# Mutating a minibinder against ribosomal protein uL6

Our target is large ribosomal subunit protein uL6: MKVEKLEDKTSIPEGVNLSYEGGIVKVTGPKGEVTKKMFYPGMKIEVTDGEVVISYEKATKREKKMIFTYTAHIKNMFKGVTEGHKYELKICSGHFPMNVAVSGDTLTVKNFIGEKVPRTLKLKNGVDVKVNGDIIIVENINKELAAQTAADIETITKRKGFDTRIFQDGIYIISKDGKSMGN

We start from this minibinder: EEYPFFDADGNPISPEEYLLLELLYLAYLDDGEDGEEFQEILELFDDEEDGRQAFERFRRQRER

The predicted pose of the binder on its target:
């Protein structure tokens, strides 16, 4: 049941190079370069005919899990160096108009539900955060940084409540990595 | 740059488990714990309850 070769192939996007040396995957593309350590004894990561091929002889459930994991991370790295990872958030205000601004490495939310003390978030280095009207745009070549930054911003105005689909005052993600959430 | 992560006993987790937990965390950030992708990745753990506990520790250390 667990003694067979497993193999997964993923196409490398145009304009992208992937190399694997010393257990480190390096992906280079138009927007830059990202690296991630992917070492597992006996696992082969090879580039052939424009594809990255991840394989293991005599694979078990553990190696199947690792192949899936490496493939998913590599796909995120491919998107990062080609399109970038982009998240959009909506500033939703009712009675108390929110003022959201970025100054240096700090995002500041003023007048959230009338609060006199601004809420602040220190932004991670290298993440591009811009406020355009009532839309906040978060971009980074690294998916983890982009996603975490968007989540941190959404959390600034998080309130306790059991409302699932009704917008309330706050900052909410409306587009995740290029996919619109519908509103 | 490096964000060490530790299991319940205070030992560094393996690089393999780190990458799996990172994927699970990304799925959580995109769709929450009720999302299909989160649940699919969670099923890769031998024991889903252990996976949930490891994820909870991972999330808390990230949110520090």

The structures and outcomes we discuss are computed predictions, and none has been measured.

## p.Leu23Tyr and p.Leu26Asn

The p.Leu23Tyr, p.Leu26Asn variant is predicted to bind far worse than the starting design, our current lead. On the binder's first helix, Leu23 rests against target Phe68, Thr69, Ala72 and His73, and Leu26 against target Lys143 and Glu144. With one enlarged and the other made polar, no reliable complex emerges.

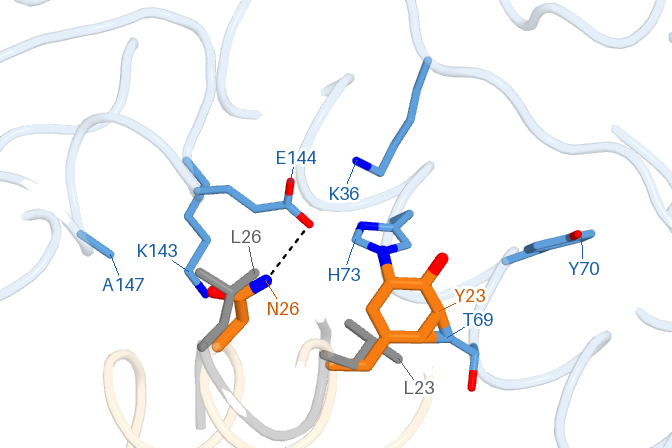
Here are p.Leu23Tyr and p.Leu26Asn, old side chains gray and new ones orange, with target residues including His73 and Lys143 in blue. Dashes in these pictures mark polar contacts in a single prediction; the text follows the consensus of the predictions, so the two can differ.

## p.Leu23Tyr and p.Leu44Gln

The p.Leu23Tyr, p.Leu44Gln variant is built from the current lead, and is predicted to be much the weaker binder. Leu44, on the binder's second helix, normally meets target Lys65 and Phe68, but this variant cannot be placed confidently. Crowding by binder Tyr23 is a suspect in both variants, though neither isolates it.

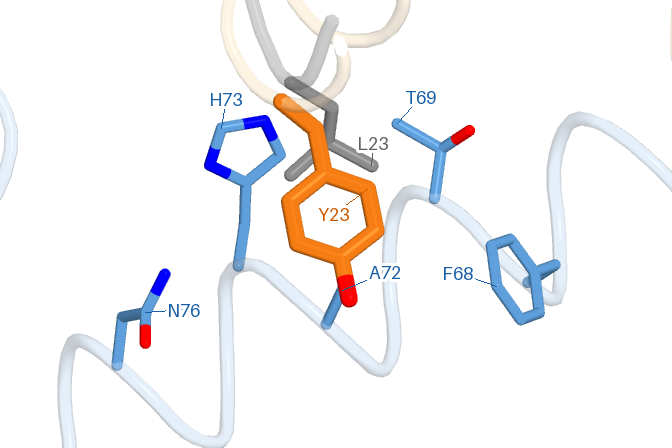
We see p.Leu23Tyr beside target Phe68, Thr69, Ala72 and His73.

## p.Leu19Thr and p.Glu22Asn

As for p.Leu19Thr with p.Glu22Asn, predicted binding ends up far worse. In the lead, binder Leu19 nestles against target Lys36, Tyr70 and His73, while binder Glu22 forms a salt bridge with that lysine. Less hydrophobic surface and a missing charge may explain why no convincing arrangement remains.

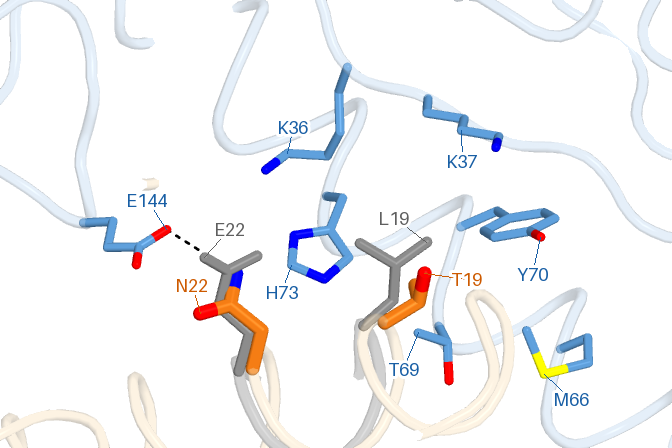
This shows p.Leu19Thr and p.Glu22Asn with target Lys36, Tyr70 and His73.

## p.Glu17Asp and p.Leu23Ala

The p.Glu17Asp, p.Leu23Ala variant binds worse, according to the prediction. Binder position 17 has no stable contact either way. Ala23 keeps only target His73 among leucine's partners, and binder Asp30 loses its backbone hydrogen bond to target Lys176. Alanine seems too short to cover this patch.

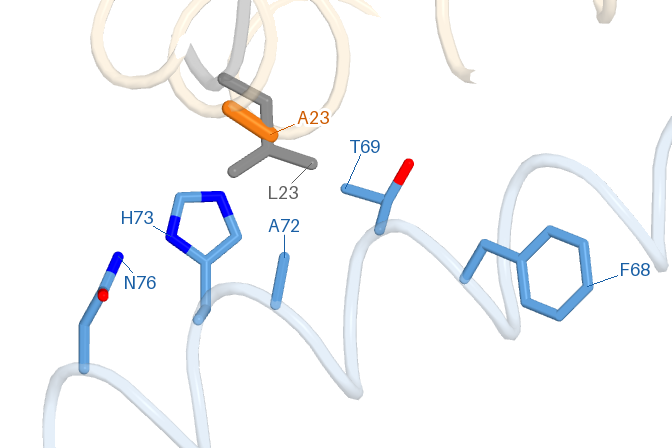
Here p.Leu23Ala appears with target Phe68, Thr69, Ala72 and His73.

## p.Leu23Ser and p.Asp46Trp

Built from the current lead, the p.Leu23Ser, p.Asp46Trp variant is a far weaker predicted binder. Its position on the target is uncertain. Small, polar serine presumably forfeits leucine's packing, although bulky tryptophan, replacing a loop aspartate that only grazes target Lys61, could contribute.

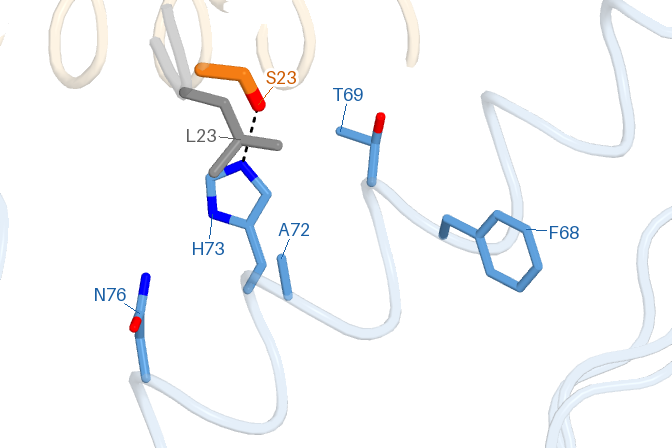
We see p.Leu23Ser with target Thr69, Ala72 and His73.

## p.Leu20His and p.Arg64Gln

With p.Leu20His and p.Arg64Gln, predicted binding ends up better, and this becomes the current lead. Binder Leu20 lies against target Lys65 alone; histidine also reaches target Met66 and Thr69, hydrogen bonding to the threonine. Binder position 64 stays free of lasting contacts. Elsewhere, salt bridges appear from binder Asp46 to target Lys65 and from binder Arg62 to target Glu144, so the gain has several possible sources.

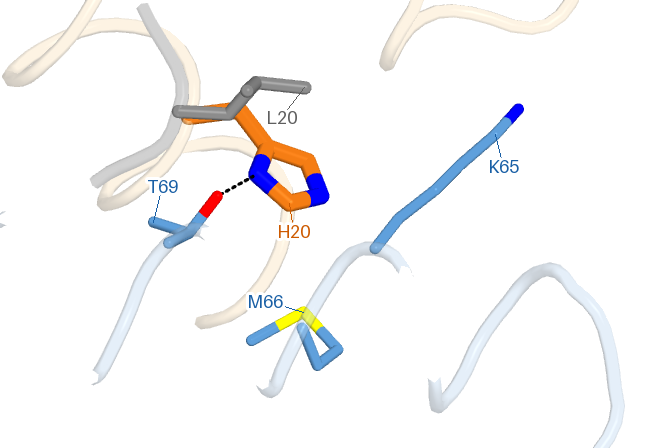
This is p.Leu20His beside target Lys65, Met66 and Thr69.

## p.Leu19Met and p.Glu63Phe

The p.Leu19Met, p.Glu63Phe variant is expected to bind far worse. The binder shifts, and its residue 19 trades target Lys36, Tyr70 and His73 for Met66. Binder Phe63 settles against target Lys124 and Gln148, while binder Asp46 loses its salt bridge. Leucine's branched shape may help hold the helix in register.

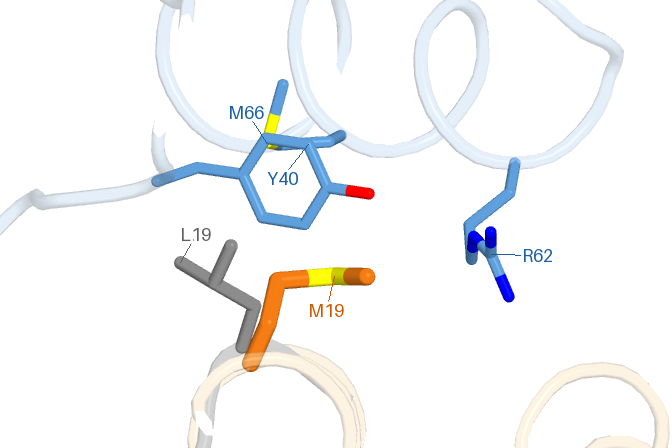
Here is p.Leu19Met near target Tyr40, Arg62 and Met66, with the old binder overlaid on the new pose.

## p.Phe45Asp and p.Arg62His

The p.Phe45Asp, p.Arg62His variant comes from the current lead and is modelled as much the weaker binder. No dependable placement is found. Histidine, shorter and mostly neutral, probably cannot sustain the salt bridge to target Glu144. Binder Phe45 only brushes target Lys65, but replacing it might disturb the binder's fold.

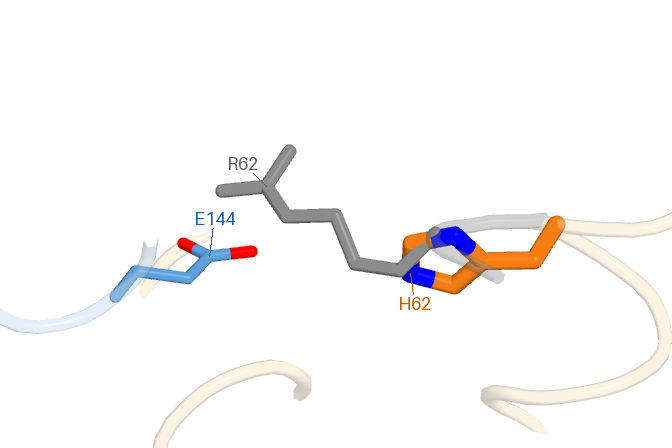
We see p.Arg62His and target Glu144, with the variant superimposed on the earlier pose.

## p.Leu23Ala and p.Leu26Pro

As for p.Leu23Ala with p.Leu26Pro, computed binding ends up far worse, without a credible complex. Alanine again trims the side chain facing target Thr69, Ala72 and His73. Proline, lacking a backbone amide hydrogen, may also distort the helix opposite target Lys143 and Glu144.

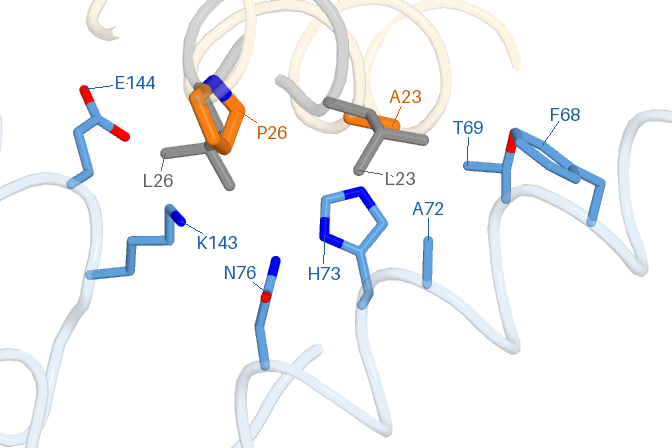
This shows p.Leu23Ala and p.Leu26Pro, overlaid on the earlier pose, near target His73, Lys143 and Glu144.

## p.Pro15Leu and p.Leu26Ile

The p.Pro15Leu, p.Leu26Ile variant is predicted to bind better and becomes the current lead. Where proline has no lasting contact, binder Leu15 reaches target Lys37 and Phe39. Binder Ile26 retains target Lys143 and Glu144. Binder Glu16 and Leu19 add packing against target Arg62 and Met38, respectively. The broader footprint plausibly helps, though neither mutation is tested alone.

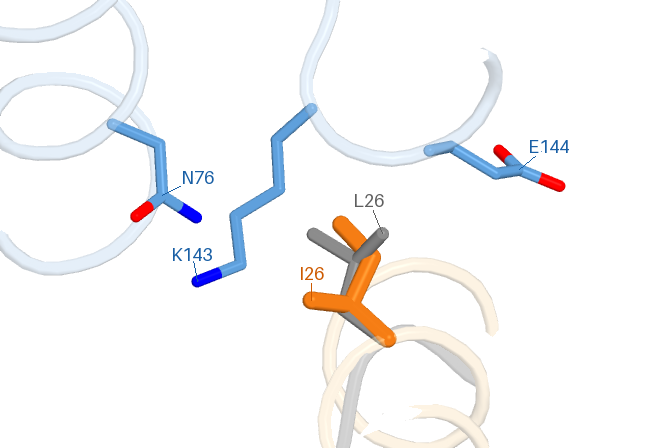
Here is p.Leu26Ile with target Asn76, Lys143 and Glu144.

## p.His20Leu and p.Asp50Glu

Built from the current lead, the p.His20Leu, p.Asp50Glu variant is predicted to be neither stronger nor weaker, so the lead stays. Binder Leu20 keeps target Lys65 but gives up Met66 and Thr69; binder position 50 remains off the interface. Histidine's hydrogen bond therefore looks dispensable here.

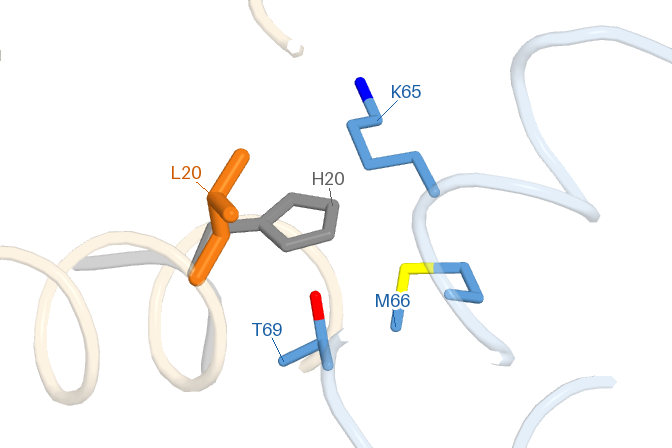
We see p.His20Leu beside target Lys65, Met66 and Thr69.

## p.Leu15Phe and p.Glu16Asp

With p.Leu15Phe and p.Glu16Asp, modelled binding ends up far worse. Binder Phe15 keeps target Lys37 but loses Phe39. Binder Asp16 touches target Tyr40 and Met66, without glutamate's salt bridge to target Arg62. The charge is unchanged, so the acid's shorter reach, or the ring's fit, may be responsible.

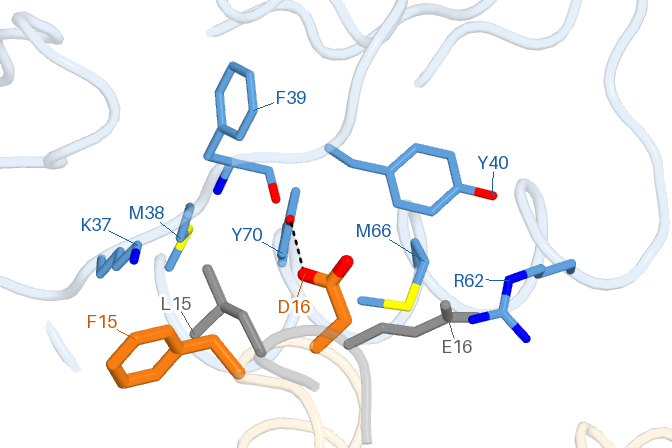
This shows p.Leu15Phe and p.Glu16Asp with target Lys37, Phe39, Tyr40 and Arg62.

## p.Ile41Met and p.Arg62Ala

The p.Ile41Met, p.Arg62Ala variant binds far worse, by prediction. Binder Met41 makes fuller contact with target Phe68, but alanine removes the salt bridge to target Glu144, and the first helix loses some packing. Both replacements of binder Arg62 accompany large losses, suggesting that its positive charge matters.

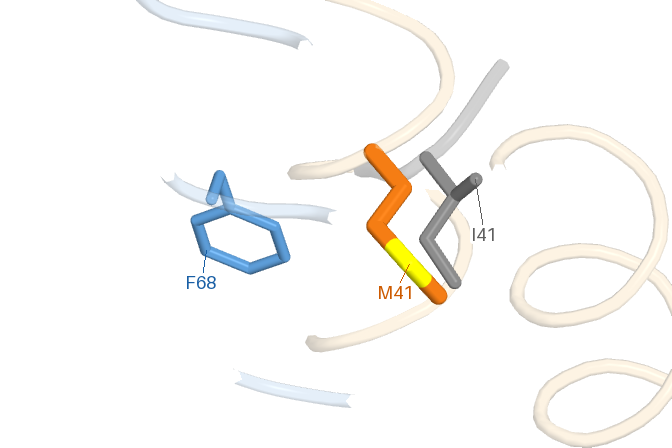
Here is p.Ile41Met next to target Phe68.

## p.Phe6Tyr and p.His20Leu

The p.Phe6Tyr, p.His20Leu variant derives from the current lead and about matches its predicted binding, without replacing it. Binder position 6 has no steady partner, and Leu20 again lets go of target Met66 and Thr69. Histidine again seems optional, although a new salt bridge from binder Glu16 to target Lys65 could compensate.

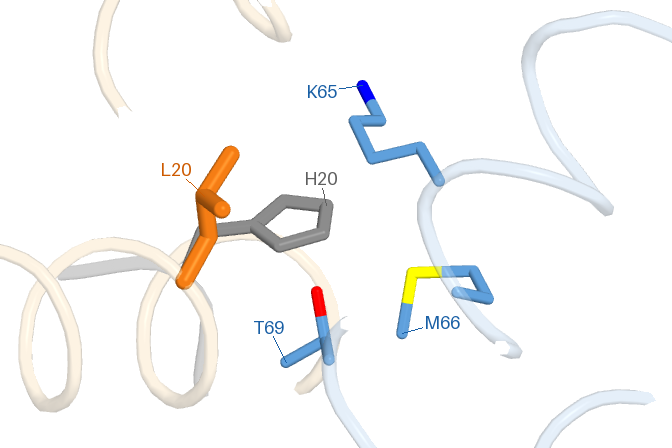
This view shows p.His20Leu with target Lys65, Met66 and Thr69.

## p.Leu15Ile and p.Leu29Ile

As for p.Leu15Ile with p.Leu29Ile, predicted binding ends up far worse. Binder Ile15 only skims target Lys37 and Phe39. Binder Ile29 keeps target Ala147 but exchanges Gln148 for Ala151, and binder Glu16 loses its bridge to target Arg62. Isoleucine branches nearer the backbone than leucine, which may fit poorly at either site.

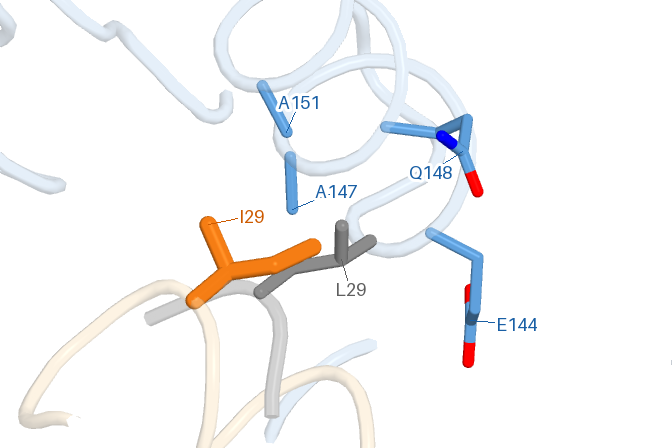
We see p.Leu29Ile among target Ala147, Gln148 and Ala151.

## p.Phe5Tyr and p.Leu44Phe

Built from the current lead, the p.Phe5Tyr, p.Leu44Phe variant is the stronger predicted binder and takes over. Binder Tyr5 gains a glancing contact with target Lys37, while binder Phe44 keeps leucine's partners, target Lys65 and Phe68. Aromatic packing might help, but the contacts change too little to explain the gain.

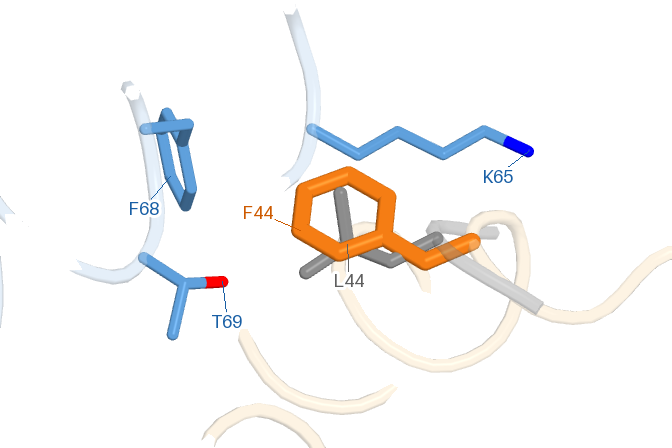
Here is p.Leu44Phe with target Lys65, Phe68 and Thr69.

## p.Glu1Asp and p.Leu29Asp

With p.Glu1Asp and p.Leu29Asp, expected binding ends up far worse, and the binder has no clear placement. In the lead, Glu1 hardly reaches target Lys37, whereas Leu29 sits against target Ala147 and Gln148. Burying a charge at position 29 seems the likelier problem.

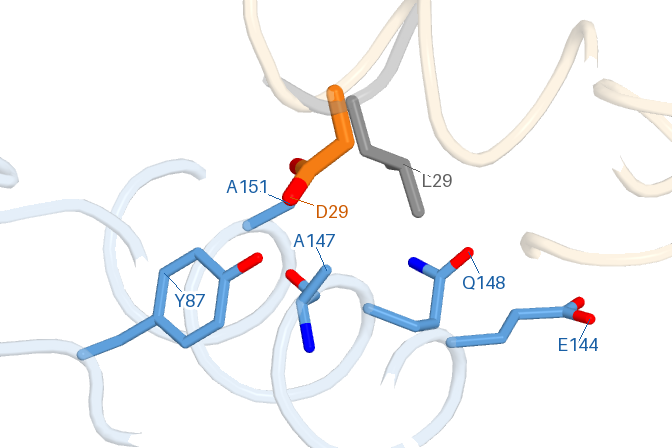
This shows p.Leu29Asp, superimposed on the earlier pose, near target Ala147 and Gln148.

## What this target wants

The best design carries p.Phe5Tyr, p.Pro15Leu, p.Leu20His, p.Leu26Ile, p.Leu44Phe and p.Arg64Gln, and is predicted to bind far better than the start.

Its sequence is: EEYPYFDADGNPISLEEYLHLELLYIAYLDDGEDGEEFQEILEFFDDEEDGRQAFERFRRQREQ

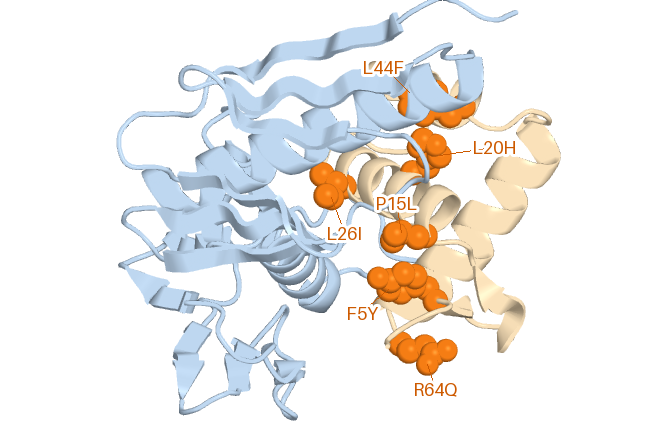
The whole complex shows the target in pale blue, the binder in pale orange, and side chains that differ from the start as orange spheres.

The predictions favor a hydrophobic stripe along the binder's first helix: leucines at 15, 19, 23 and 29, with isoleucine or leucine at 26. Position 20 accepts histidine or leucine. On the second helix, phenylalanine at 44 appears to suit target Lys65 and Phe68.

Around that stripe, they favor complementary charges: binder Glu16, Glu22, Asp30 and Arg62 pair with target Arg62, Lys36, Lys143 and Glu144, respectively. Binder Tyr25, which like Asp30 is never varied, adds a hydrogen bond to target Gln148.

Because the mutations come in pairs, individual blame remains an inference. Still, the predictions argue against shrinking or enlarging binder Leu23, putting polar residues or proline in the stripe, and shortening or neutralizing the salt-bridging side chains. Even hydrophobic replacements at 15, 19 and 29 accompany large predicted losses, so shape seems to matter alongside hydrophobicity.